The binder covered a surface on tRNA(Ile2) 2-agmatinylcytidine synthetase from Acidaminobacter that combines exposed basic side chains with small greasy patches and the chain's C-terminal tail. All structures and all effects on binding reported here were computed with a structure prediction model; none was measured.

The target sequence, which may be one domain of the protein, was: MRVLIAIDDTDSLGTPGTGHHAEALRQKIEALGLGTTRYITRHQLYVHEEVPYTSHNSAMCFEAELVCGALAQVIALAQEHLLEVSEEGSDPGLCVAVRDQIQGLERLIAFGRQAKAGLVTKAMAYELAESTKVHLSEHGGTGGGVIGAIAGVGLRLNGHDGRIKGKIYAGAAGDSLKAAELKKVTGAERVCGLDGSHVDDSDQVGLCEDMVKMVYLNWERTILVHQDEARGWMTLPKNAYKCY

The starting minibinder, of 72 residues, was: MIEEIKEILEHARKVQKRMGQLLAEQYKAYEKGELTDEELEEFQKDYRIANILLQILIEALERELKEEERKQ

Predicted structure:
Amino acid sequence: MRVLIAIDDTDSLGTPGTGHHAEALRQKIEALGLGTTRYITRHQLYVHEEVPYTSHNSAMCFEAELVCGALAQVIALAQEHLLEVSEEGSDPGLCVAVRDQIQGLERLIAFGRQAKAGLVTKAMAYELAESTKVHLSEHGGTGGGVIGAIAGVGLRLNGHDGRIKGKIYAGAAGDSLKAAELKKVTGAERVCGLDGSHVDDSDQVGLCEDMVKMVYLNWERTILVHQDEARGWMTLPKNAYKCY
Amino acid sequence: MIEEIKEILEHARKVQKRMGQLLAEQYKAYEKGELTDEELEEFQKDYRIANILLQILIEALERELKEEERKQ
């Protein structure tokens, strides 16, 4: 049974972020033998221009293949986890969607994009959860994290949003390797230019930094590169990912 | 109707590709010291917003095209 699990708004200033709590939940699911999980995508939501940017408004989503009959136990585990790890003053939200049971998939996807533009409310989130048959629940505060949780599922399903949580050592800064080997070491499914240009598996890719970040584009873990006139394809430094 | 939707959609995708090229050009200028950290960051904010809006448009056109093709 394939599911999407998303959480948002579990942290306060000076504590581990929602990404840390999503990773811990992912590991609990596997440690209890409830299923296998995939990588976490980070989806930055609406950021108001007059409010300082923070990491607090990012929804985290991962997929899991659950063992038969584990759905109810996984939902209960996730709810208990959010109550345990969320800070006072946060607004934790949980969304769990069974991929093959979603009704009106396109409405979930559309909500995710609208949430990035600030065009959605908590009432809309609950109405959507009811009509699309996904689990949506509040776990503290005002419950504002439900917007981000269901939006995170929608954005993951959209396939053209977010960053892959974490970074992977691929070699020393200044090293070069074939795109095929870079994909193998990192687990990336694609290497492409910032403009969508194709990168062949036999092409050499230079490493700007020793740790490689990936983005979630075309439903794939993607390493973005740019073409340097002297060096050919080069990976990007961390600060280049602020718009993903 | 279908042909008009397809034409607009093709142009929207070309614009999206050009936006990616502009982002690459900004990054290259930044590495050469021709942009400040603040200038690159402002462009990245504008790019993010513009790309969200363009992707919304592309997705709406794709749905409209799919609906019109089903009527045939």

Two binder helices made the predicted contacts. On helix 1, Leu23 lay against target Leu194 and Cys243, Tyr27 against target Leu236 and Ala240, and Gln21 against target Asp195, while Lys28 hydrogen-bonded to the backbone of target Gln227 and Tyr30 to target Asn239. Helix 2 followed the C-terminal tail and then a basic helix of the target. There, binder Gln44 hydrogen-bonded to the backbone of target Asn239 and Ala240, Glu41 formed a salt bridge with target Lys242, Tyr47 and Arg48 packed on target Cys243, and Ile52, Gln55, Ile56 and Glu59 lay along target Arg113 and Lys116. Glu59 also paired with Arg113 by charge and hydrogen-bonded to target Asn158.

The first trial combined p.Leu23His, p.Tyr47Asn and p.Glu59Tyr. With these edits, the overall complex was predicted to be far more loosely bound, and the starting design was kept. The model gave no reliable placement for the variant, so its new contacts could not be read. The edits put at risk two contacts with target Cys243 and the charge pairing of Glu59 with target Arg113, which a neutral tyrosine cannot replace. How much each edit contributed could not be separated.

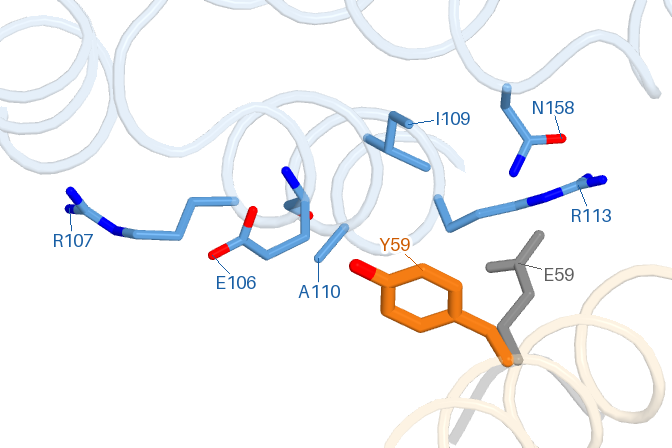
Close-up of p.Glu59Tyr laid onto the earlier design's pose, with the old side chain in gray, the new one in orange and target residues, including Arg113 and Asn158, in blue. Each close-up shows one of several predicted models, with close polar atoms joined by dashes; a bond that most other predictions lack is treated as absent in the text.

The next trial made a single edit on helix 2, p.Asn51Arg. With it, the binder was predicted to rank above the starting design, and the edit was carried forward. Asn51 had made no steady contact, whereas Arg51 packed on target Tyr244. Binder Tyr47 also gained packing and a hydrogen bond to Tyr244, and Lys17 came to rest on target Asp195, although the salt bridge between Glu41 and target Lys242 was lost. The likely reason is reach: arginine is long enough to lie against an aromatic ring that asparagine could not touch.

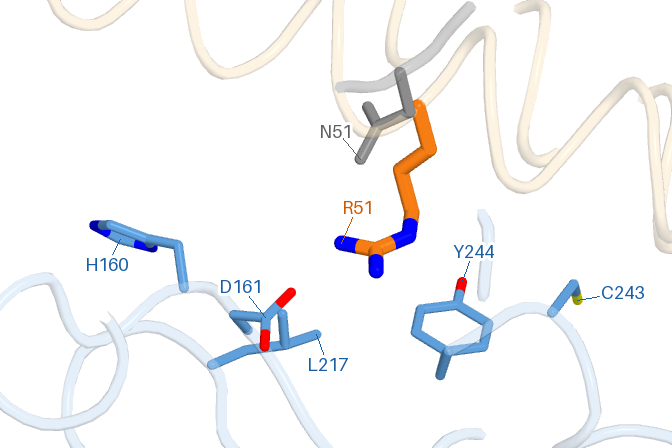
Close-up of p.Asn51Arg, with target residues including His160, Cys243 and Tyr244.

The following trial tested p.Leu40Phe, near the start of helix 2. As a variant of the best design so far, it was predicted to be a stronger binder of the target, and Phe40 was kept. Leu40 had only grazed target Asn239, while Phe40 packed on target Ala240. The larger, flat and apolar ring probably covered this small greasy spot more fully.

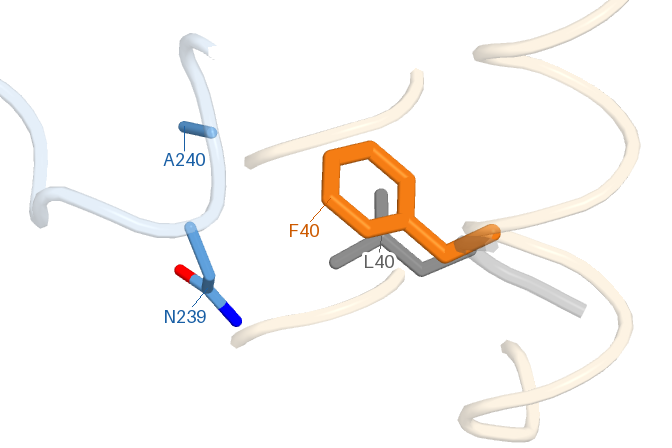
Close-up of p.Leu40Phe, with target residues Asn239 and Ala240.

Next came p.Gln44Asn, in the middle of the contact with the target's tail. Predicted affinity for this variant went down sharply, and Gln44 was retained. The glutamine had hydrogen-bonded to the backbone of target Asn239 and Ala240 and packed on target Cys243. Asparagine carries the same amide on a shorter side chain, so it may have failed to reach. The model settled on no dependable pose, however, and the replacement contacts remain unknown.

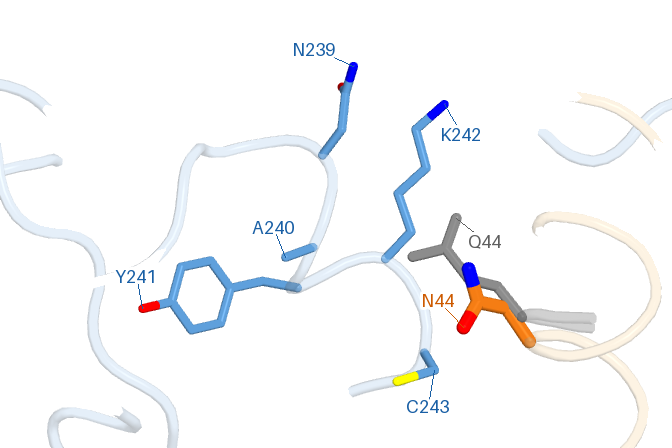
Close-up of p.Gln44Asn, with target residues from Asn239 to Cys243.

In the fifth trial the edit was p.Ile56Leu, on the part of helix 2 facing target Arg113. The variant was predicted to bind the target worse, and Ile56 stayed. Both side chains packed on Arg113, and no other contact changed. The two residues are equally greasy and differ only in where they branch, so the contacts do not explain the drop.

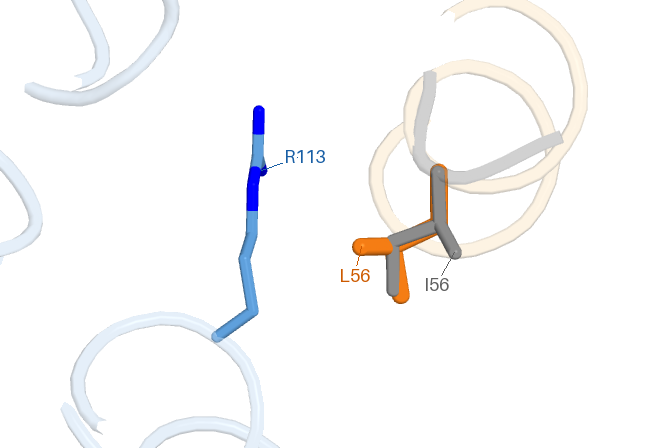
Close-up of p.Ile56Leu, with target residue Arg113.

The sixth trial reversed a charge near the end of helix 2 with p.Arg63Glu. This variant was predicted to engage the target about as strongly as the best design so far did, and it was not adopted. Arg63 had sat near target Arg113, an unfavorable pairing of like charges. Glu63 removed that repulsion but made no steady contact of its own, which may be why little was gained.

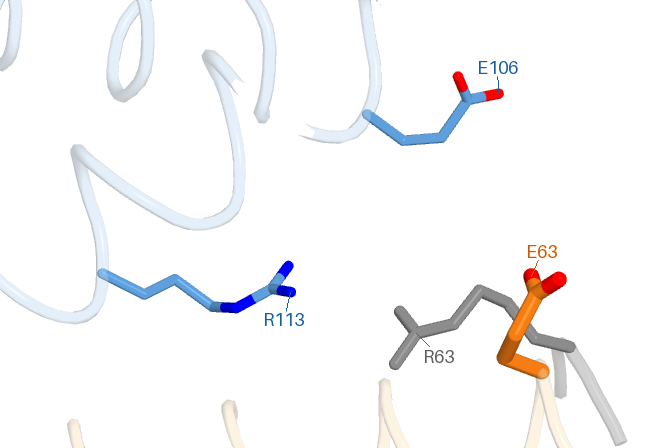
Close-up of p.Arg63Glu, with target residues Glu106 and Arg113.

The seventh trial returned to position 40 with p.Phe40Tyr, which adds one hydroxyl group to the ring. With this edit, the overall complex was predicted to be far more loosely bound, and Phe40 was kept. Tyr40 only skimmed target Ala240, where Phe40 had packed. Contacts were lost elsewhere too: those of Lys17 and Gln21 with target Asp195, and the hydrogen bond from Tyr47 to target Tyr244. A polar hydroxyl probably suits this apolar spot poorly.

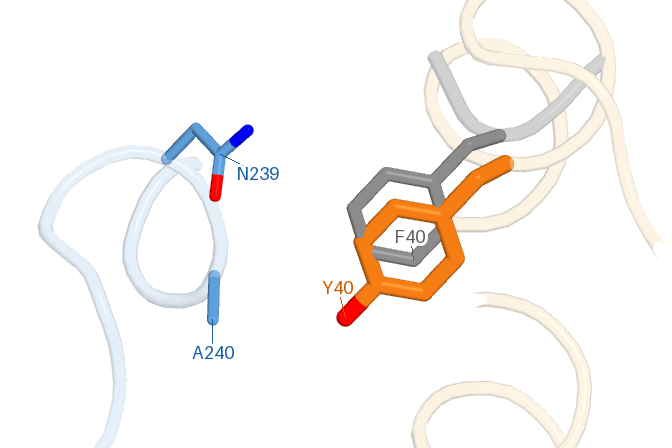
Close-up of p.Phe40Tyr, with target residues Asn239 and Ala240.

The eighth trial joined p.Gln21Met, p.Arg51Lys and p.Arg63Met. The binder carrying all three was predicted to rank below the best design so far, and none was kept. Gln21 had by then been hydrogen-bonded to target Asp195, and Met21 hardly met it. Arg51 had packed on target Tyr244 and bonded to the backbone of target His160; Lys51 only brushed Tyr244. Met63 made no steady contact. Binder Gln44 and Lys28 each lost a backbone hydrogen bond, while Tyr30 gained one to target Asn239. The loss of polar contacts at 21 and 51 probably mattered, but the edits were not tested apart.

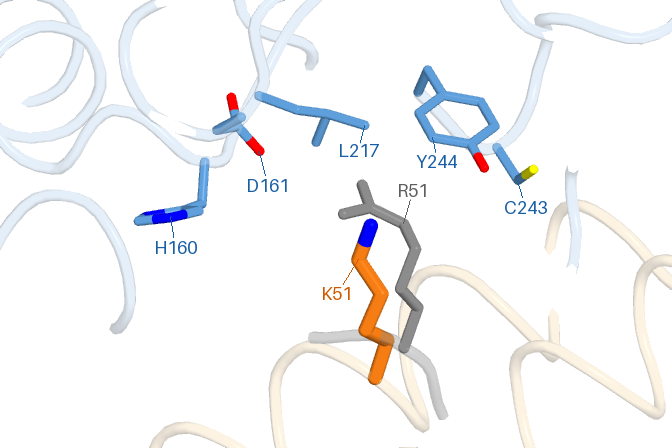
Close-up of p.Arg51Lys, with target residues including His160, Asp161 and Tyr244.

In the ninth trial, p.Arg48Lys, p.Ile52Phe and p.Ile56Thr were made together along helix 2. As a variant of the best design so far, the triple edit was predicted to be a stronger binder of the target, and all three were carried forward. Lys48 gave up arginine's hydrogen bonds to the backbone of target Gln44 and Leu45 but still packed on target Gln44 and Cys243. Phe52 packed on both Arg113 and Lys116 of the target, where Ile52 had reached only Lys116. Thr56 still packed on Arg113. The broader ring at 52 is a plausible source of the gain, though no trial isolated it.

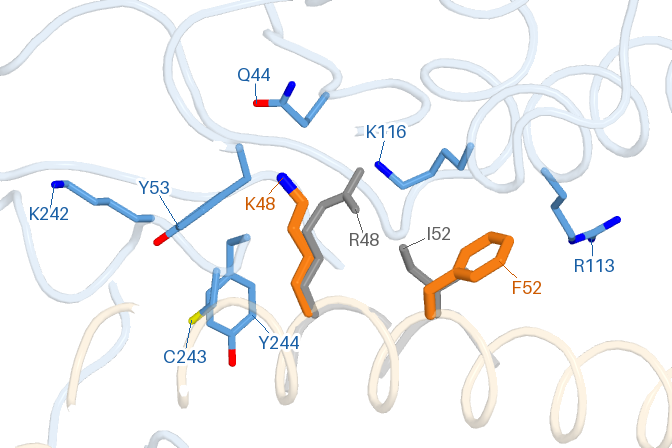
Close-up of p.Arg48Lys and p.Ile52Phe, with target residues including Gln44, Arg113, Lys116 and Cys243.

The tenth trial combined p.Glu41Asp, p.Gln44Ala and p.Leu53Lys. Predicted affinity for this variant went down, and the best design so far was unchanged. Asp41 formed a salt bridge with target Lys242 that Glu41 had not been making, and position 53 had no steady contact before or after. Ala44 packed on target Lys242 and Cys243 but lost the hydrogen bonds to the backbone of Asn239 and Ala240, and Tyr47 let go of target Tyr244. Alanine has no polar group to replace glutamine's amide, which probably outweighed the new salt bridge.

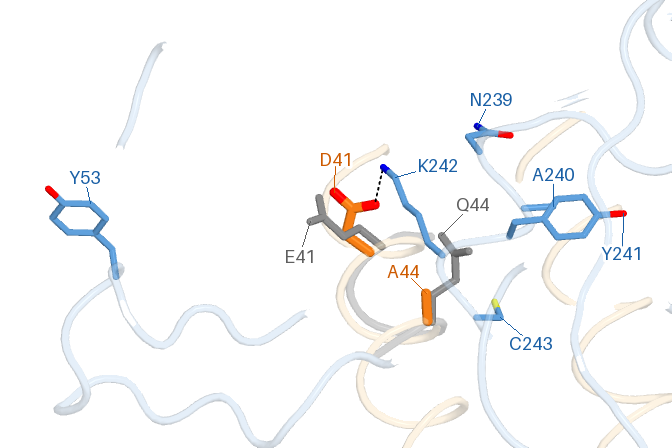
Close-up of p.Gln44Ala and p.Glu41Asp, with target residues including Asn239, Ala240, Lys242 and Cys243.

The eleventh trial brought together p.Tyr27Ile, p.Glu41Asp and p.Glu59Gln. The variant was predicted to bind the target better, and all three edits were carried forward. Ile27 kept its packing on target Leu236, Pro237 and Ala240 while leaving His226. Asp41 again paired with target Lys242. Gln59 gave up the salt bridge with target Arg113, but hydrogen-bonded to the backbone of target Asn158 and packed on His160. Tyr30 gained a hydrogen bond to target Asn239, while Tyr47 lost its contacts with Tyr244. The opposite charges at Asp41 and Lys242 may have helped, but the credit cannot be divided.

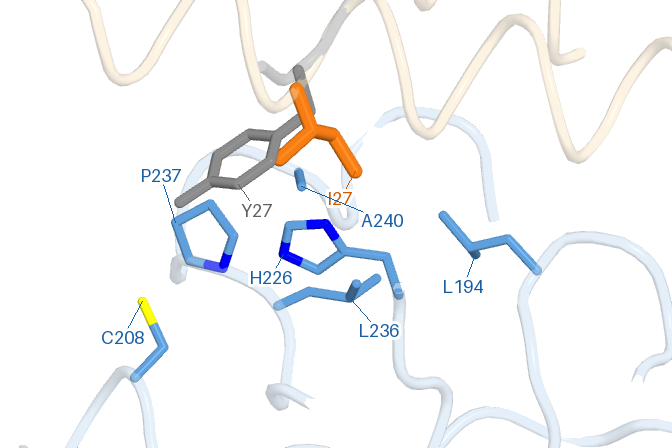
Close-up of p.Tyr27Ile, with target residues including His226, Leu236, Pro237 and Ala240.

The twelfth trial combined p.Leu23Ile, p.Glu31Ile and p.Arg51Val. This variant was predicted to engage the target far less strongly than the best design so far did, and it was dropped. Ile23 kept target Leu194 but lost Cys243. Ile31 packed on target Pro237 in place of the salt bridge Glu31 had made with target Arg231, and Val51 no longer touched Tyr244. Leaving Arg231 without its charge partner was probably costly, though the three losses came together.

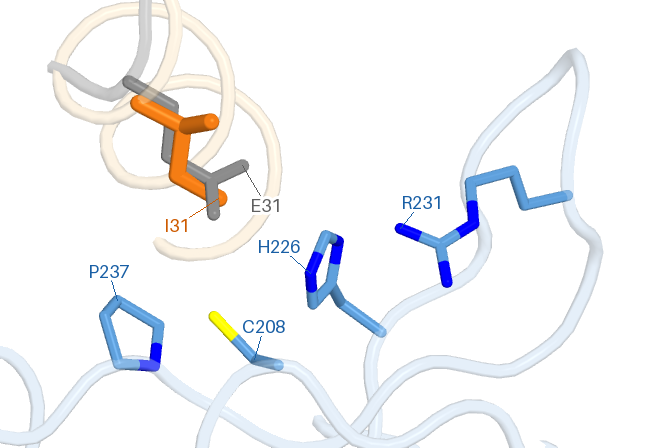
Close-up of p.Glu31Ile, with target residues including Arg231 and Pro237.

The thirteenth trial made one small edit on helix 1, p.Ala24Gly. With it, the overall complex seemed about as tightly bound in the prediction, and Ala24 was retained. Both residues lay only at the margin of target Leu194 and His226, so little contact was at stake. Gln21 gained a hydrogen bond to target Asp195 without a clear benefit.

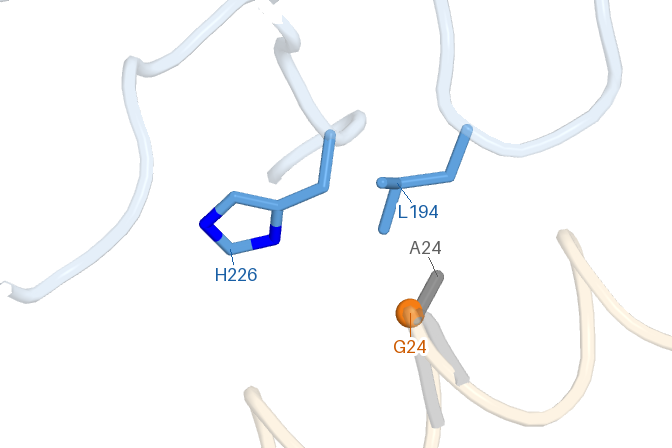
Close-up of p.Ala24Gly, with target residues Leu194 and His226.

The fourteenth trial combined p.Gly20Asn, p.Lys48Arg and p.Arg51Ala. The resulting binder was predicted to rank below the best design so far, and none of the edits was kept. Asn20 packed on target Leu194 and Asp195, but Lys17 and Gln21 both came away from Asp195. Arg48 kept its packing yet lost the hydrogen bond Lys48 had made to target Gln44. Ala51, too short to reach, no longer touched Tyr244, a likely but unisolated part of the loss.

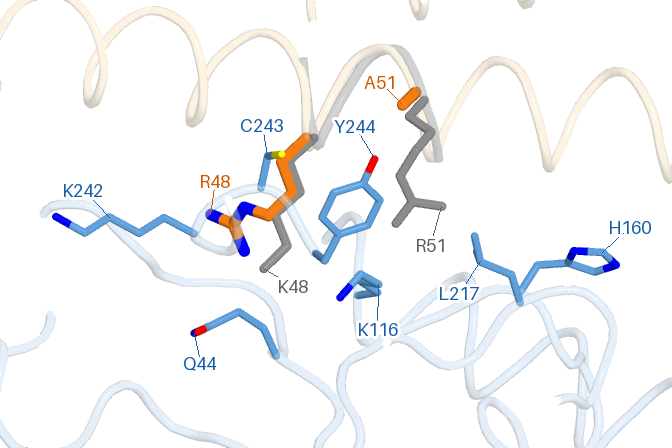
Close-up of p.Lys48Arg and p.Arg51Ala, with target residues including Gln44, Lys116, Cys243 and Tyr244.

The fifteenth trial combined p.Phe40Tyr, p.Tyr47Phe and p.Gln55Tyr. As a variant of the best design so far, it was predicted to be a weaker binder of the target, and it was not adopted. Tyr40 moved from target Ala240 to Asn239, Phe47 still packed on Cys243, and Tyr55 added a hydrogen bond to His160. Tyr30 lost its hydrogen bond to Asn239, and Asp41 and Lys48 lost packing. The hydroxyl at 40 may again have been unwelcome, although three edits changed at once.

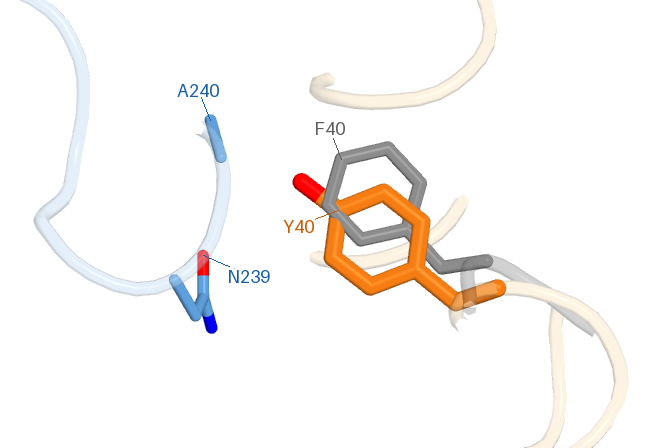
Close-up of p.Phe40Tyr, with target residues Asn239 and Ala240.

The best design overall was the one from the eleventh trial, predicted to bind far better than the starting design. It carried p.Tyr27Ile, p.Leu40Phe, p.Glu41Asp, p.Arg48Lys, p.Asn51Arg, p.Ile52Phe, p.Ile56Thr and p.Glu59Gln. Its sequence was: MIEEIKEILEHARKVQKRMGQLLAEQIKAYEKGELTDEEFDEFQKDYKIARFLLQTLIQALERELKEEERKQ

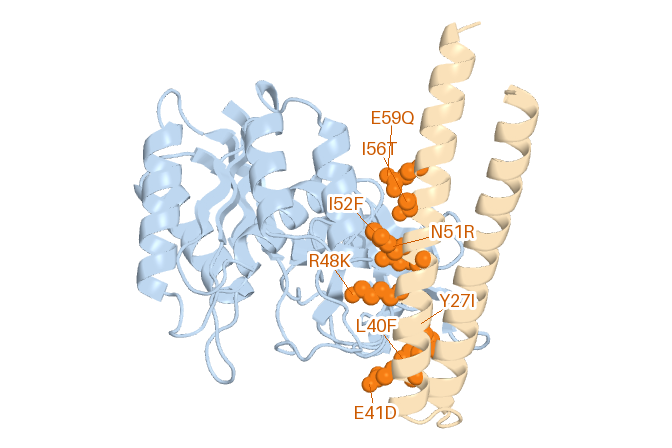
The whole complex, with the target in pale blue, the binder in pale orange and the side chains that differ from the start shown as orange spheres.

Taken together, the predictions favored a binder whose second helix holds the target's tail. Position 44 needed glutamine, long and polar enough to bond with the tail's backbone; asparagine alone was far worse, and alanine fell within a losing set. Position 40 favored phenylalanine over both leucine and tyrosine, each compared singly. Position 51 favored arginine against Tyr244: it beat asparagine alone, while lysine, valine and alanine appeared only in weaker combinations.

Other lessons are less certain because edits came together. Aspartate at 41 paired with Lys242 in both a losing and a winning set. Phenylalanine at 52, lysine at 48, threonine at 56, glutamine at 59 and isoleucine at 27 all arrived in winning sets. On helix 1, Leu23 and Glu31 are best left alone, since their replacements appeared only in much weaker variants. Positions 24 and 63 tolerated single changes and offered little. The predictions advise against shortening side chains that reach the tail, adding polarity at position 40, or giving up the negative charge facing Arg231.